Researcher: The surface this minibinder covers is a largely hydrophobic face formed by two helices, with polar and charged residues along its edges. It belongs to a bacterial mobilisation domain-containing protein from Oscillospiraceae.

The target sequence is: MPYKKDRIKKLIGFTPEEWEMICRKSEAAKLRTGTFIRRMALNGELKFFNLKEISALKRAFLSIGYNLNQIAEIANSSGSVYQKDIEDMQKEFKYFRLAMQNYTFEISPTLFK

The starting binder, 67 residues long, is: DDYDKEYVQELFDEAEELVEENPESEQLANVVSSLREVSDAFEEAGLFDEFKEPIAEILKSLIELYQ

The predicted pose of the binder on its target:
Amino acid sequence: MPYKKDRIKKLIGFTPEEWEMICRKSEAAKLRTGTFIRRMALNGELKFFNLKEISALKRAFLSIGYNLNQIAEIANSSGSVYQKDIEDMQKEFKYFRLAMQNYTFEISPTLFK
Amino acid sequence: DDYDKEYVQELFDEAEELVEENPESEQLANVVSSLREVSDAFEEAGLFDEFKEPIAEILKSLIELYQ
């Protein structure tokens, strides 16, 4: 029988940003999105980090993003001719965020005491 | 393109000098300080090689912007 006969169906929610990235990856892989999701879930690996405090890391990461945006706004409002440099900076931070999304962080056991 | 710890440290040194030269920019100080905190956390976790490239590229972009 075709694979559809025995499939279990579940509803899974995604944020718009998550869905956009999944669609980009599936399109780059030349797979239908459902096939891509199944293949990645079956063959992918979660990567784990041992960090002392995940909350502090998240706050620092948000601070970088916020302040880079503020720098870009100030440079643009000053009539800056460095538009490409600003765009490249924001693009690099976007790649940094995307690289982070492939990791699952584990909080140090001492933080649960 | 081949970033090692010494090169990234040099970039941080230069960026921190820019912070000192631009005391009016709270935003620059916050970015560099937060990047240092993130870089240190990743190094402690054994993940520096995974993230050194984007950290270095952001630092280079800041240095170029404030030249």

How are the candidates compared?

Modeller: Each is set against the running best. Structures and outcomes alike are computed, not measured, and reflect how a structure prediction model rates each interface. All substitutions are in the binder, which meets the target with helices 2 and 3.

Researcher: In helix 3, Ile58 rests against target Glu92, Phe93 and Phe96. What does p.Ile58Leu do?

Modeller: It is expected to help, and becomes the running best. Leu58 concentrates on target Phe93, while binder Leu65 gains target Asp85 and Met89, and binder Tyr66 reaches target Ile71. Binder Leu62 loses target Met89. Moving the side chain's branch away from the backbone may let the helix settle better.

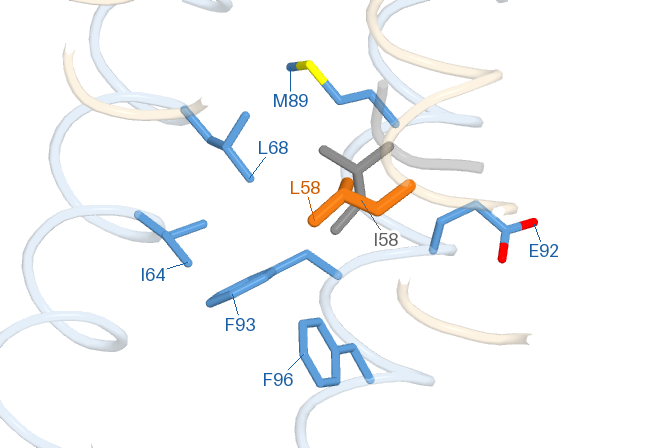
The p.Ile58Leu site, with the old side chain gray, the new one orange and target residues, including Glu92, Phe93 and Phe96, blue. Only one of the repeated predictions is pictured each time, with dashes for its possible hydrogen bonds; some don't hold up in repeat predictions, and the text doesn't count them.

Researcher: Binder Leu65 now touches target Tyr82, Asp85 and Met89. How does p.Leu65Arg fare?

Modeller: It ranks far lower, with no reliable placement on the target. Arginine could in principle pair with the aspartate, but its charge probably suits the neighbouring ring and methionine poorly.

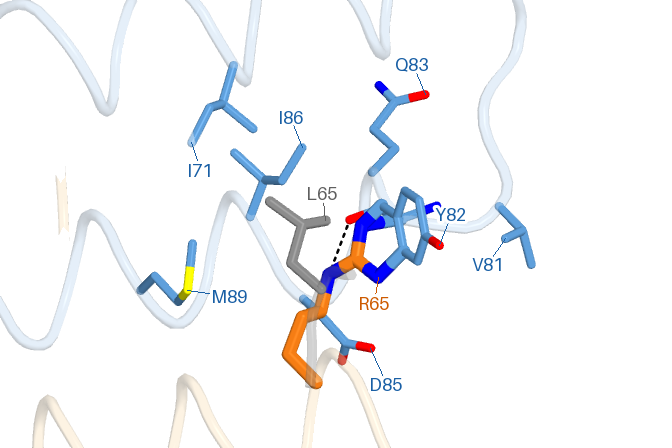
The p.Leu65Arg site beside target Tyr82, Asp85 and Met89.

Researcher: In helix 2, Gln27 lies against target Asn67, Gln70 and Ile71. What about p.Gln27Thr?

Modeller: This is expected to be a weaker binder. Thr27 keeps target Asn67 and Gln70 but loses Ile71, and some distant contacts also go. A branch close to the backbone may fit awkwardly here.

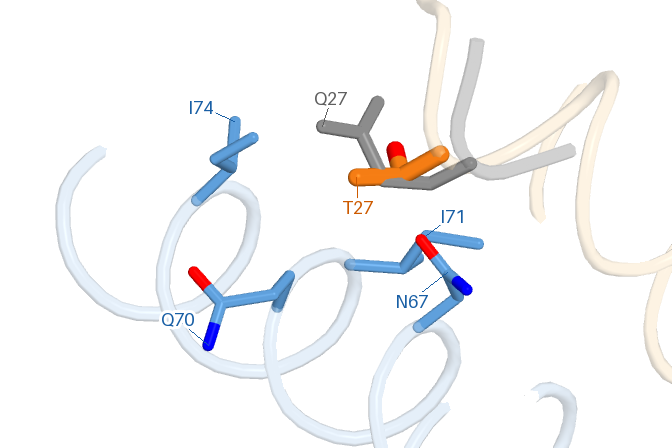
Target Asn67, Gln70 and Ile71 around p.Gln27Thr.

Researcher: And p.Gln27Leu+p.Leu65Tyr, replacing both that glutamine and the leucine beside target Tyr82?

Modeller: The pair is expected to hurt greatly. No dependable complex emerges, and this candidate alone cannot show which substitution is responsible.

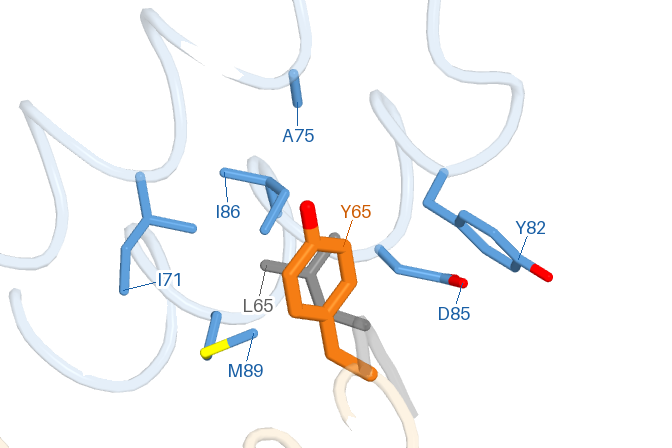
The p.Leu65Tyr site with target Tyr82, Asp85 and Met89.

Researcher: Binder Leu58 sits against target Phe93. What happens with p.Leu58Gly?

Modeller: The candidate ranks far lower, and its docking is uncertain. Glycine removes the side chain and favours helices poorly, so it probably leaves a cavity and loosens helix 3.

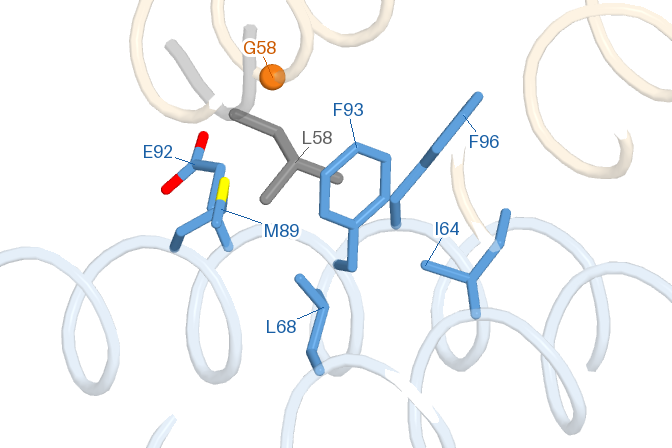
The p.Leu58Gly site among target Leu68, Phe93 and Phe96.

Researcher: What does p.Gln27Leu do alone, where glutamine meets target Asn67, Gln70 and Ile71?

Modeller: A much weaker binder is expected, with no trustworthy bound arrangement. Leucine cannot hydrogen-bond through its side chain and may be a poor neighbour for the target's amides. This substitution could account for the earlier pair's result, leaving the effect of binder Tyr65 unknown.

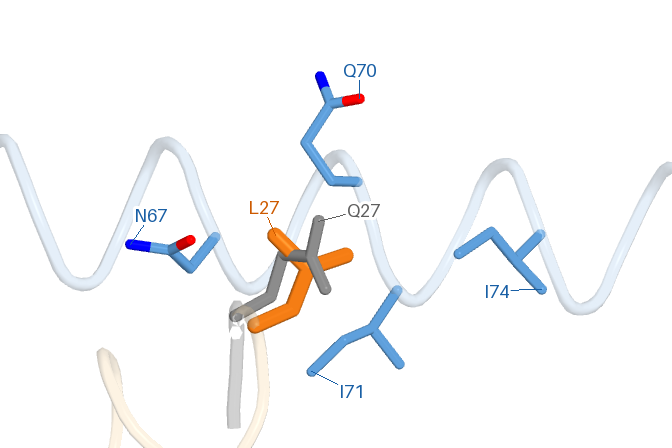
The p.Gln27Leu site facing target Asn67, Gln70 and Ile71.

Researcher: How about p.Leu58Gln, at the leucine touching target Phe93?

Modeller: It is expected to hurt badly, and the binder cannot be placed with confidence. Glutamine retains similar bulk, but burying its amide among hydrophobic residues is likely costly.

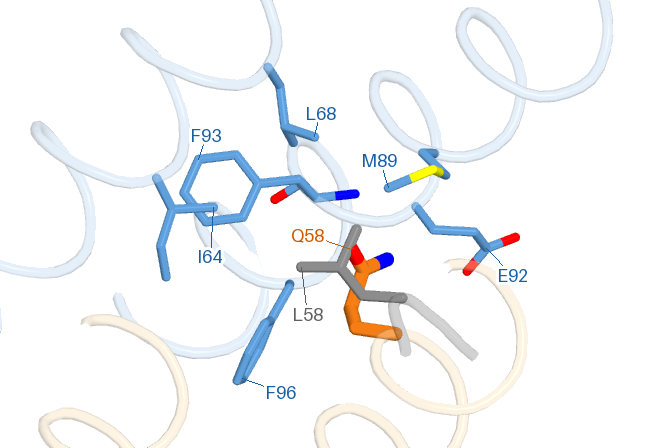
Target Leu68, Phe93 and Phe96 around p.Leu58Gln.

Researcher: Ala41 in helix 2 only grazes target Leu57, and Glu57 in helix 3 sits against the similarly charged target Glu92. What comes of p.Ala41Ile+p.Glu57Arg?

Modeller: The candidate ranks higher, and both substitutions join the running best. Ile41 reaches target Phe49, Glu53, Ala56 and Leu57. Arg57 forms a salt bridge with target Glu92, although it also approaches the positive target Arg24. Filling space and replacing repulsion with attraction are both plausible benefits, but neither is isolated here.

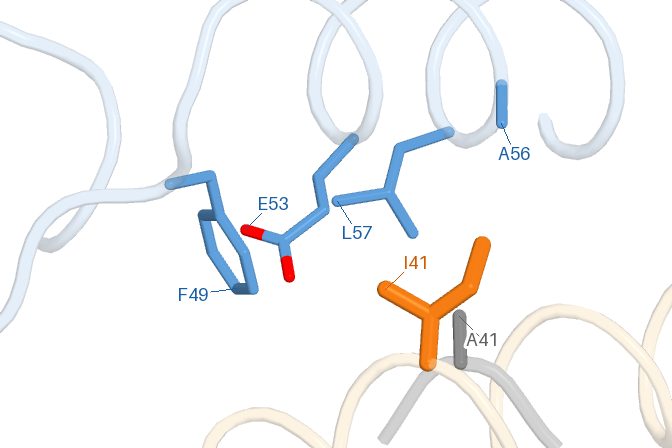
The p.Ala41Ile site with target Phe49, Glu53, Ala56 and Leu57.

Researcher: Leu47, early in helix 3, contacts target Lys47, Phe49 and Tyr103. What does p.Leu47Asp change?

Modeller: The ranking hardly moves, so leucine stays. Binder Asp47 makes a salt bridge to target Lys47 and a hydrogen bond to target Tyr103, but gives up target Phe49. The polar gains may simply offset lost hydrophobic packing.

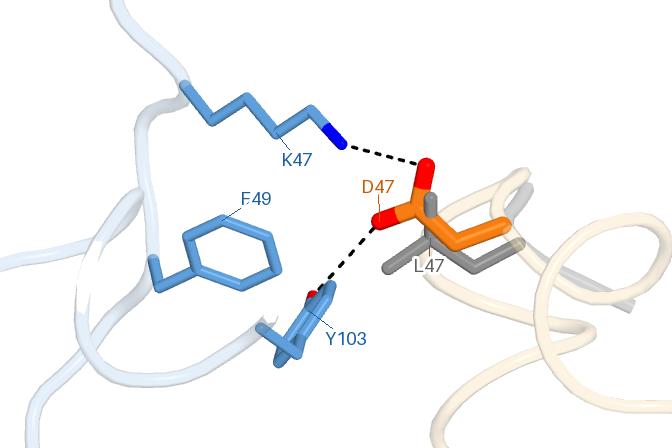
The p.Leu47Asp site beside target Lys47, Phe49 and Tyr103.

Researcher: Consider p.Ile41Leu+p.Leu47Val, changing that same leucine and the isoleucine spanning target Phe49, Glu53, Ala56 and Leu57.

Modeller: It ranks about level and is not kept. Leu41 retains target Ala56 and Leu57, while Val47 retains target Lys47 and Phe49. This end seems to tolerate different hydrophobic shapes, even with some contacts gone.

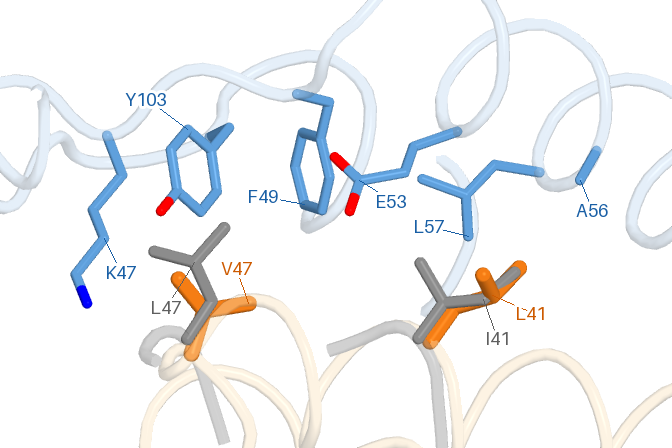
The p.Ile41Leu+p.Leu47Val sites with target Lys47, Phe49, Ala56 and Leu57.

Researcher: Back at the glutamine beside target Asn67, Gln70 and Ile71, what about p.Gln27Ser?

Modeller: Predicted binding is essentially unchanged, and glutamine remains. Ser27 hydrogen-bonds to target Asn67 and preserves the contact with target Ile71 that threonine lost. A polar side chain without an early branch appears to suit this position.

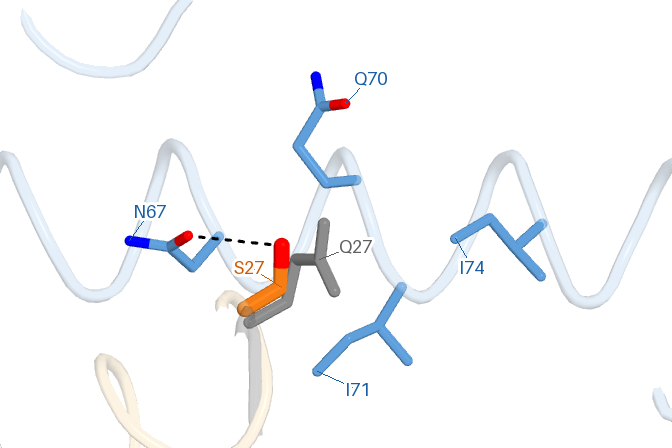
Target Asn67, Gln70 and Ile71 beside p.Gln27Ser.

Researcher: In the running best, Leu58 touches target Glu92 and Phe93. How does p.Leu58Tyr compare?

Modeller: It is expected to be a far weaker binder. Tyr58 keeps those neighbours and adds target Ile64 and Met89, while binder Val31 loses target Leu68. The contacts alone do not explain so large a drop. Perhaps the ring crowds the interface or buries its hydroxyl unfavourably.

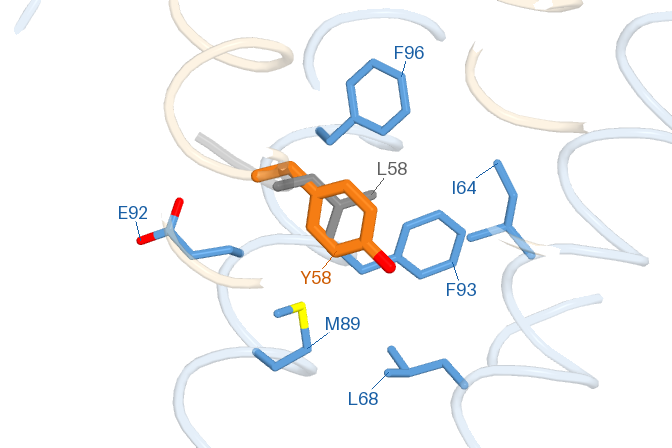
The p.Leu58Tyr site among target Ile64, Met89, Glu92 and Phe93.

Researcher: Ser34 in helix 2 lies on target Ala60 and Ile64 and hydrogen-bonds to target Ser63. And p.Ser34Asn?

Modeller: It is expected neither to help nor to hurt, so serine stays. Asparagine reproduces the packing and the hydrogen bond, suggesting that either compact polar residue serves.

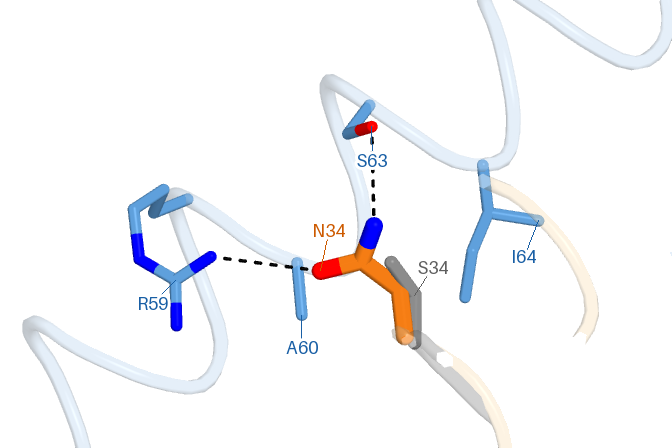
The p.Ser34Asn site with target Ala60, Ser63 and Ile64.

Researcher: Leu35 in helix 2 meets target Ile64 and Phe96, while Gly46 in a binder loop just brushes target Lys47. What follows from p.Leu35Thr+p.Gly46Asp?

Modeller: The rank is much the same, and neither is carried forward. Thr35 only skims target Ile64, and Asp46 scarcely reaches target Lys47. The leucine's packing may be dispensable, though the substitutions could be compensating for each other.

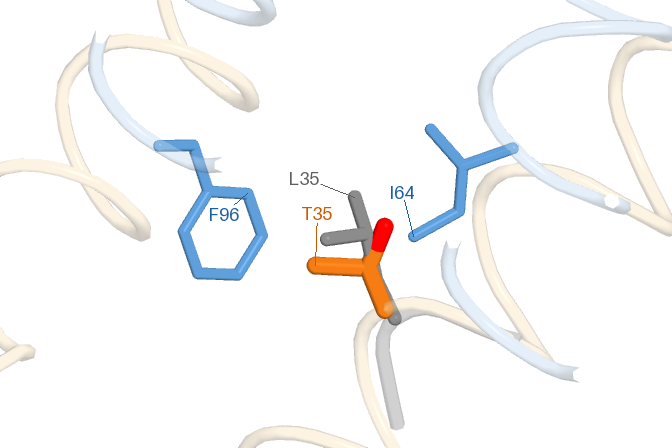
The p.Leu35Thr site near target Ile64 and Phe96.

Researcher: In helix 3, Arg57 pairs with target Glu92 and Ser61 touches target Met89. What about p.Arg57Lys+p.Ser61Ala?

Modeller: Similar binding is expected, so the running best stands. Lys57 touches target Glu92 without the salt bridge and remains near target Arg24, while Ala61 still meets target Met89. Neither the bridge nor the serine hydroxyl looks essential.

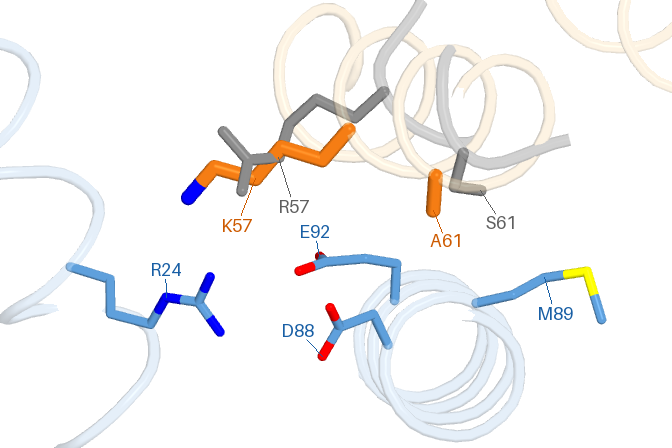
The p.Arg57Lys+p.Ser61Ala sites with target Arg24, Met89 and Glu92.

Researcher: Ile55, also in helix 3, leans on target Phe96. What does p.Ile55Phe do?

Modeller: It ranks alongside the running best and is set aside. Phe55 adds target Met100, and other contacts appear elsewhere, but binder Phe42 loses target Phe96. The larger ring may redistribute packing without improving it.

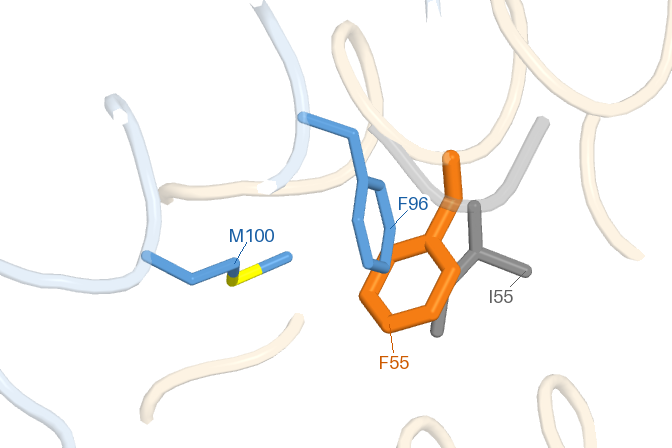
Target Phe96 and Met100 beside p.Ile55Phe.

Researcher: And p.Arg57Tyr, replacing the arginine that bridges to target Glu92 near target Arg24?

Modeller: No real change in binding is predicted, and arginine is retained. Tyr57 rests on target Glu92 with neither the attraction nor the repulsion. This again suggests that the salt bridge is optional.

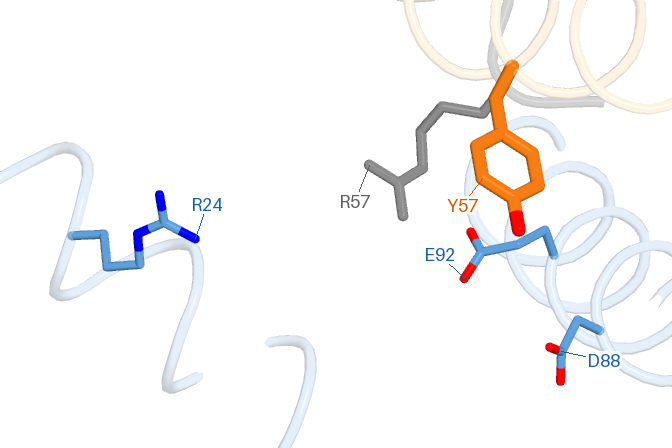
The p.Arg57Tyr site with target Arg24, Asp88 and Glu92.

Researcher: Phe51 in helix 3 contacts target Ala99, Met100 and Tyr103. How does p.Phe51Leu fare?

Modeller: It is expected to be a stronger binder and becomes the running best. Leu51 keeps target Ala99 and Met100 and trades Tyr103 for Phe96. Binder Phe42 makes the opposite trade, and binder Leu47 reaches target Phe48. The smaller side chain may let this aromatic cluster fit together more comfortably.

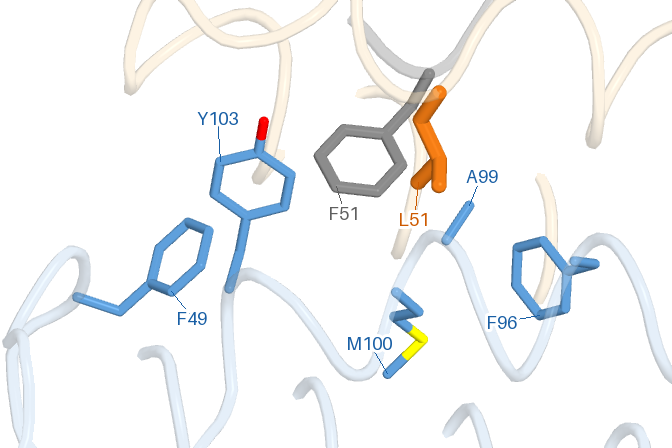
The p.Phe51Leu site among target Phe96, Ala99, Met100 and Tyr103.

Researcher: Ala45 in helix 2 touches target Phe49, and Glu64 in helix 3 has only marginal contact with target Asp85. What about p.Ala45Ser+p.Glu64Leu?

Modeller: The candidate ranks about equally and is not adopted. Ser45 still meets target Phe49, and binder Leu64 hardly reaches target Asp85. Both positions may be too peripheral for these substitutions to matter.

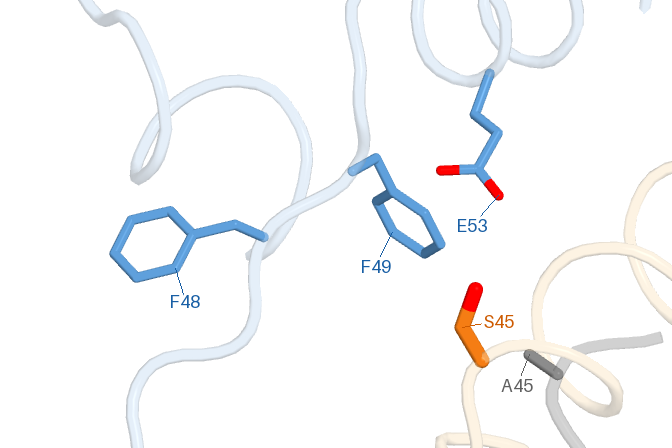
The p.Ala45Ser site beside target Phe48, Phe49 and Glu53.

Researcher: Which candidate is best overall?

Modeller: The one carrying p.Ala41Ile+p.Phe51Leu+p.Glu57Arg+p.Ile58Leu. It ranks far higher than the start, and its interface is predicted with confidence.

Its sequence is: DDYDKEYVQELFDEAEELVEENPESEQLANVVSSLREVSDIFEEAGLFDELKEPIARLLKSLIELYQ

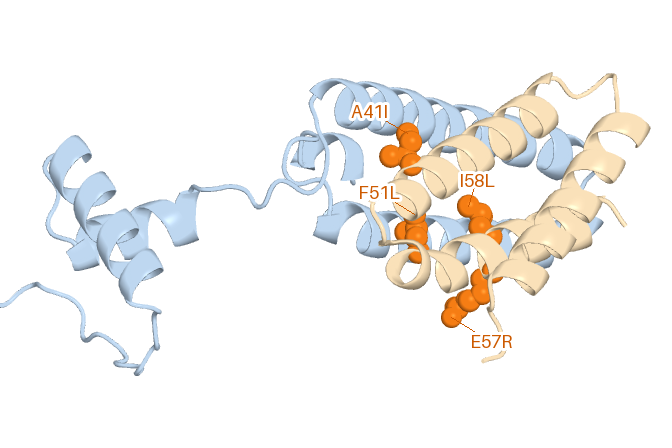
The whole final complex, with the target pale blue, the binder pale orange and side chains that differ from the start as orange spheres.

Researcher: What does this target want from a binder?

Modeller: The predictions favour well-fitted aliphatic side chains along the hydrophobic face. Binder position 58 prefers leucine against target Phe93: isoleucine ranks lower, and glycine, glutamine and tyrosine far lower. Leucine also suits binder position 51, beside target Phe96 and Met100, and position 65, beside target Tyr82 and Met89, where arginine is best avoided.

At the polar edge, they favour glutamine or serine at binder position 27, near target Asn67, over threonine and especially leucine. Serine or asparagine at binder position 34 supplies a hydrogen bond to target Ser63.

A larger hydrophobic residue at binder position 41 and a non-acidic one at 57 are favoured together, though their separate shares are unresolved. Binder positions 47 and 55 tolerate the alternatives tried. Extra contacts or salt bridges alone do not reliably raise the ranking, so the predictions favour matching side-chain size and shape in the hydrophobic centre while keeping polar partners at the polar edge.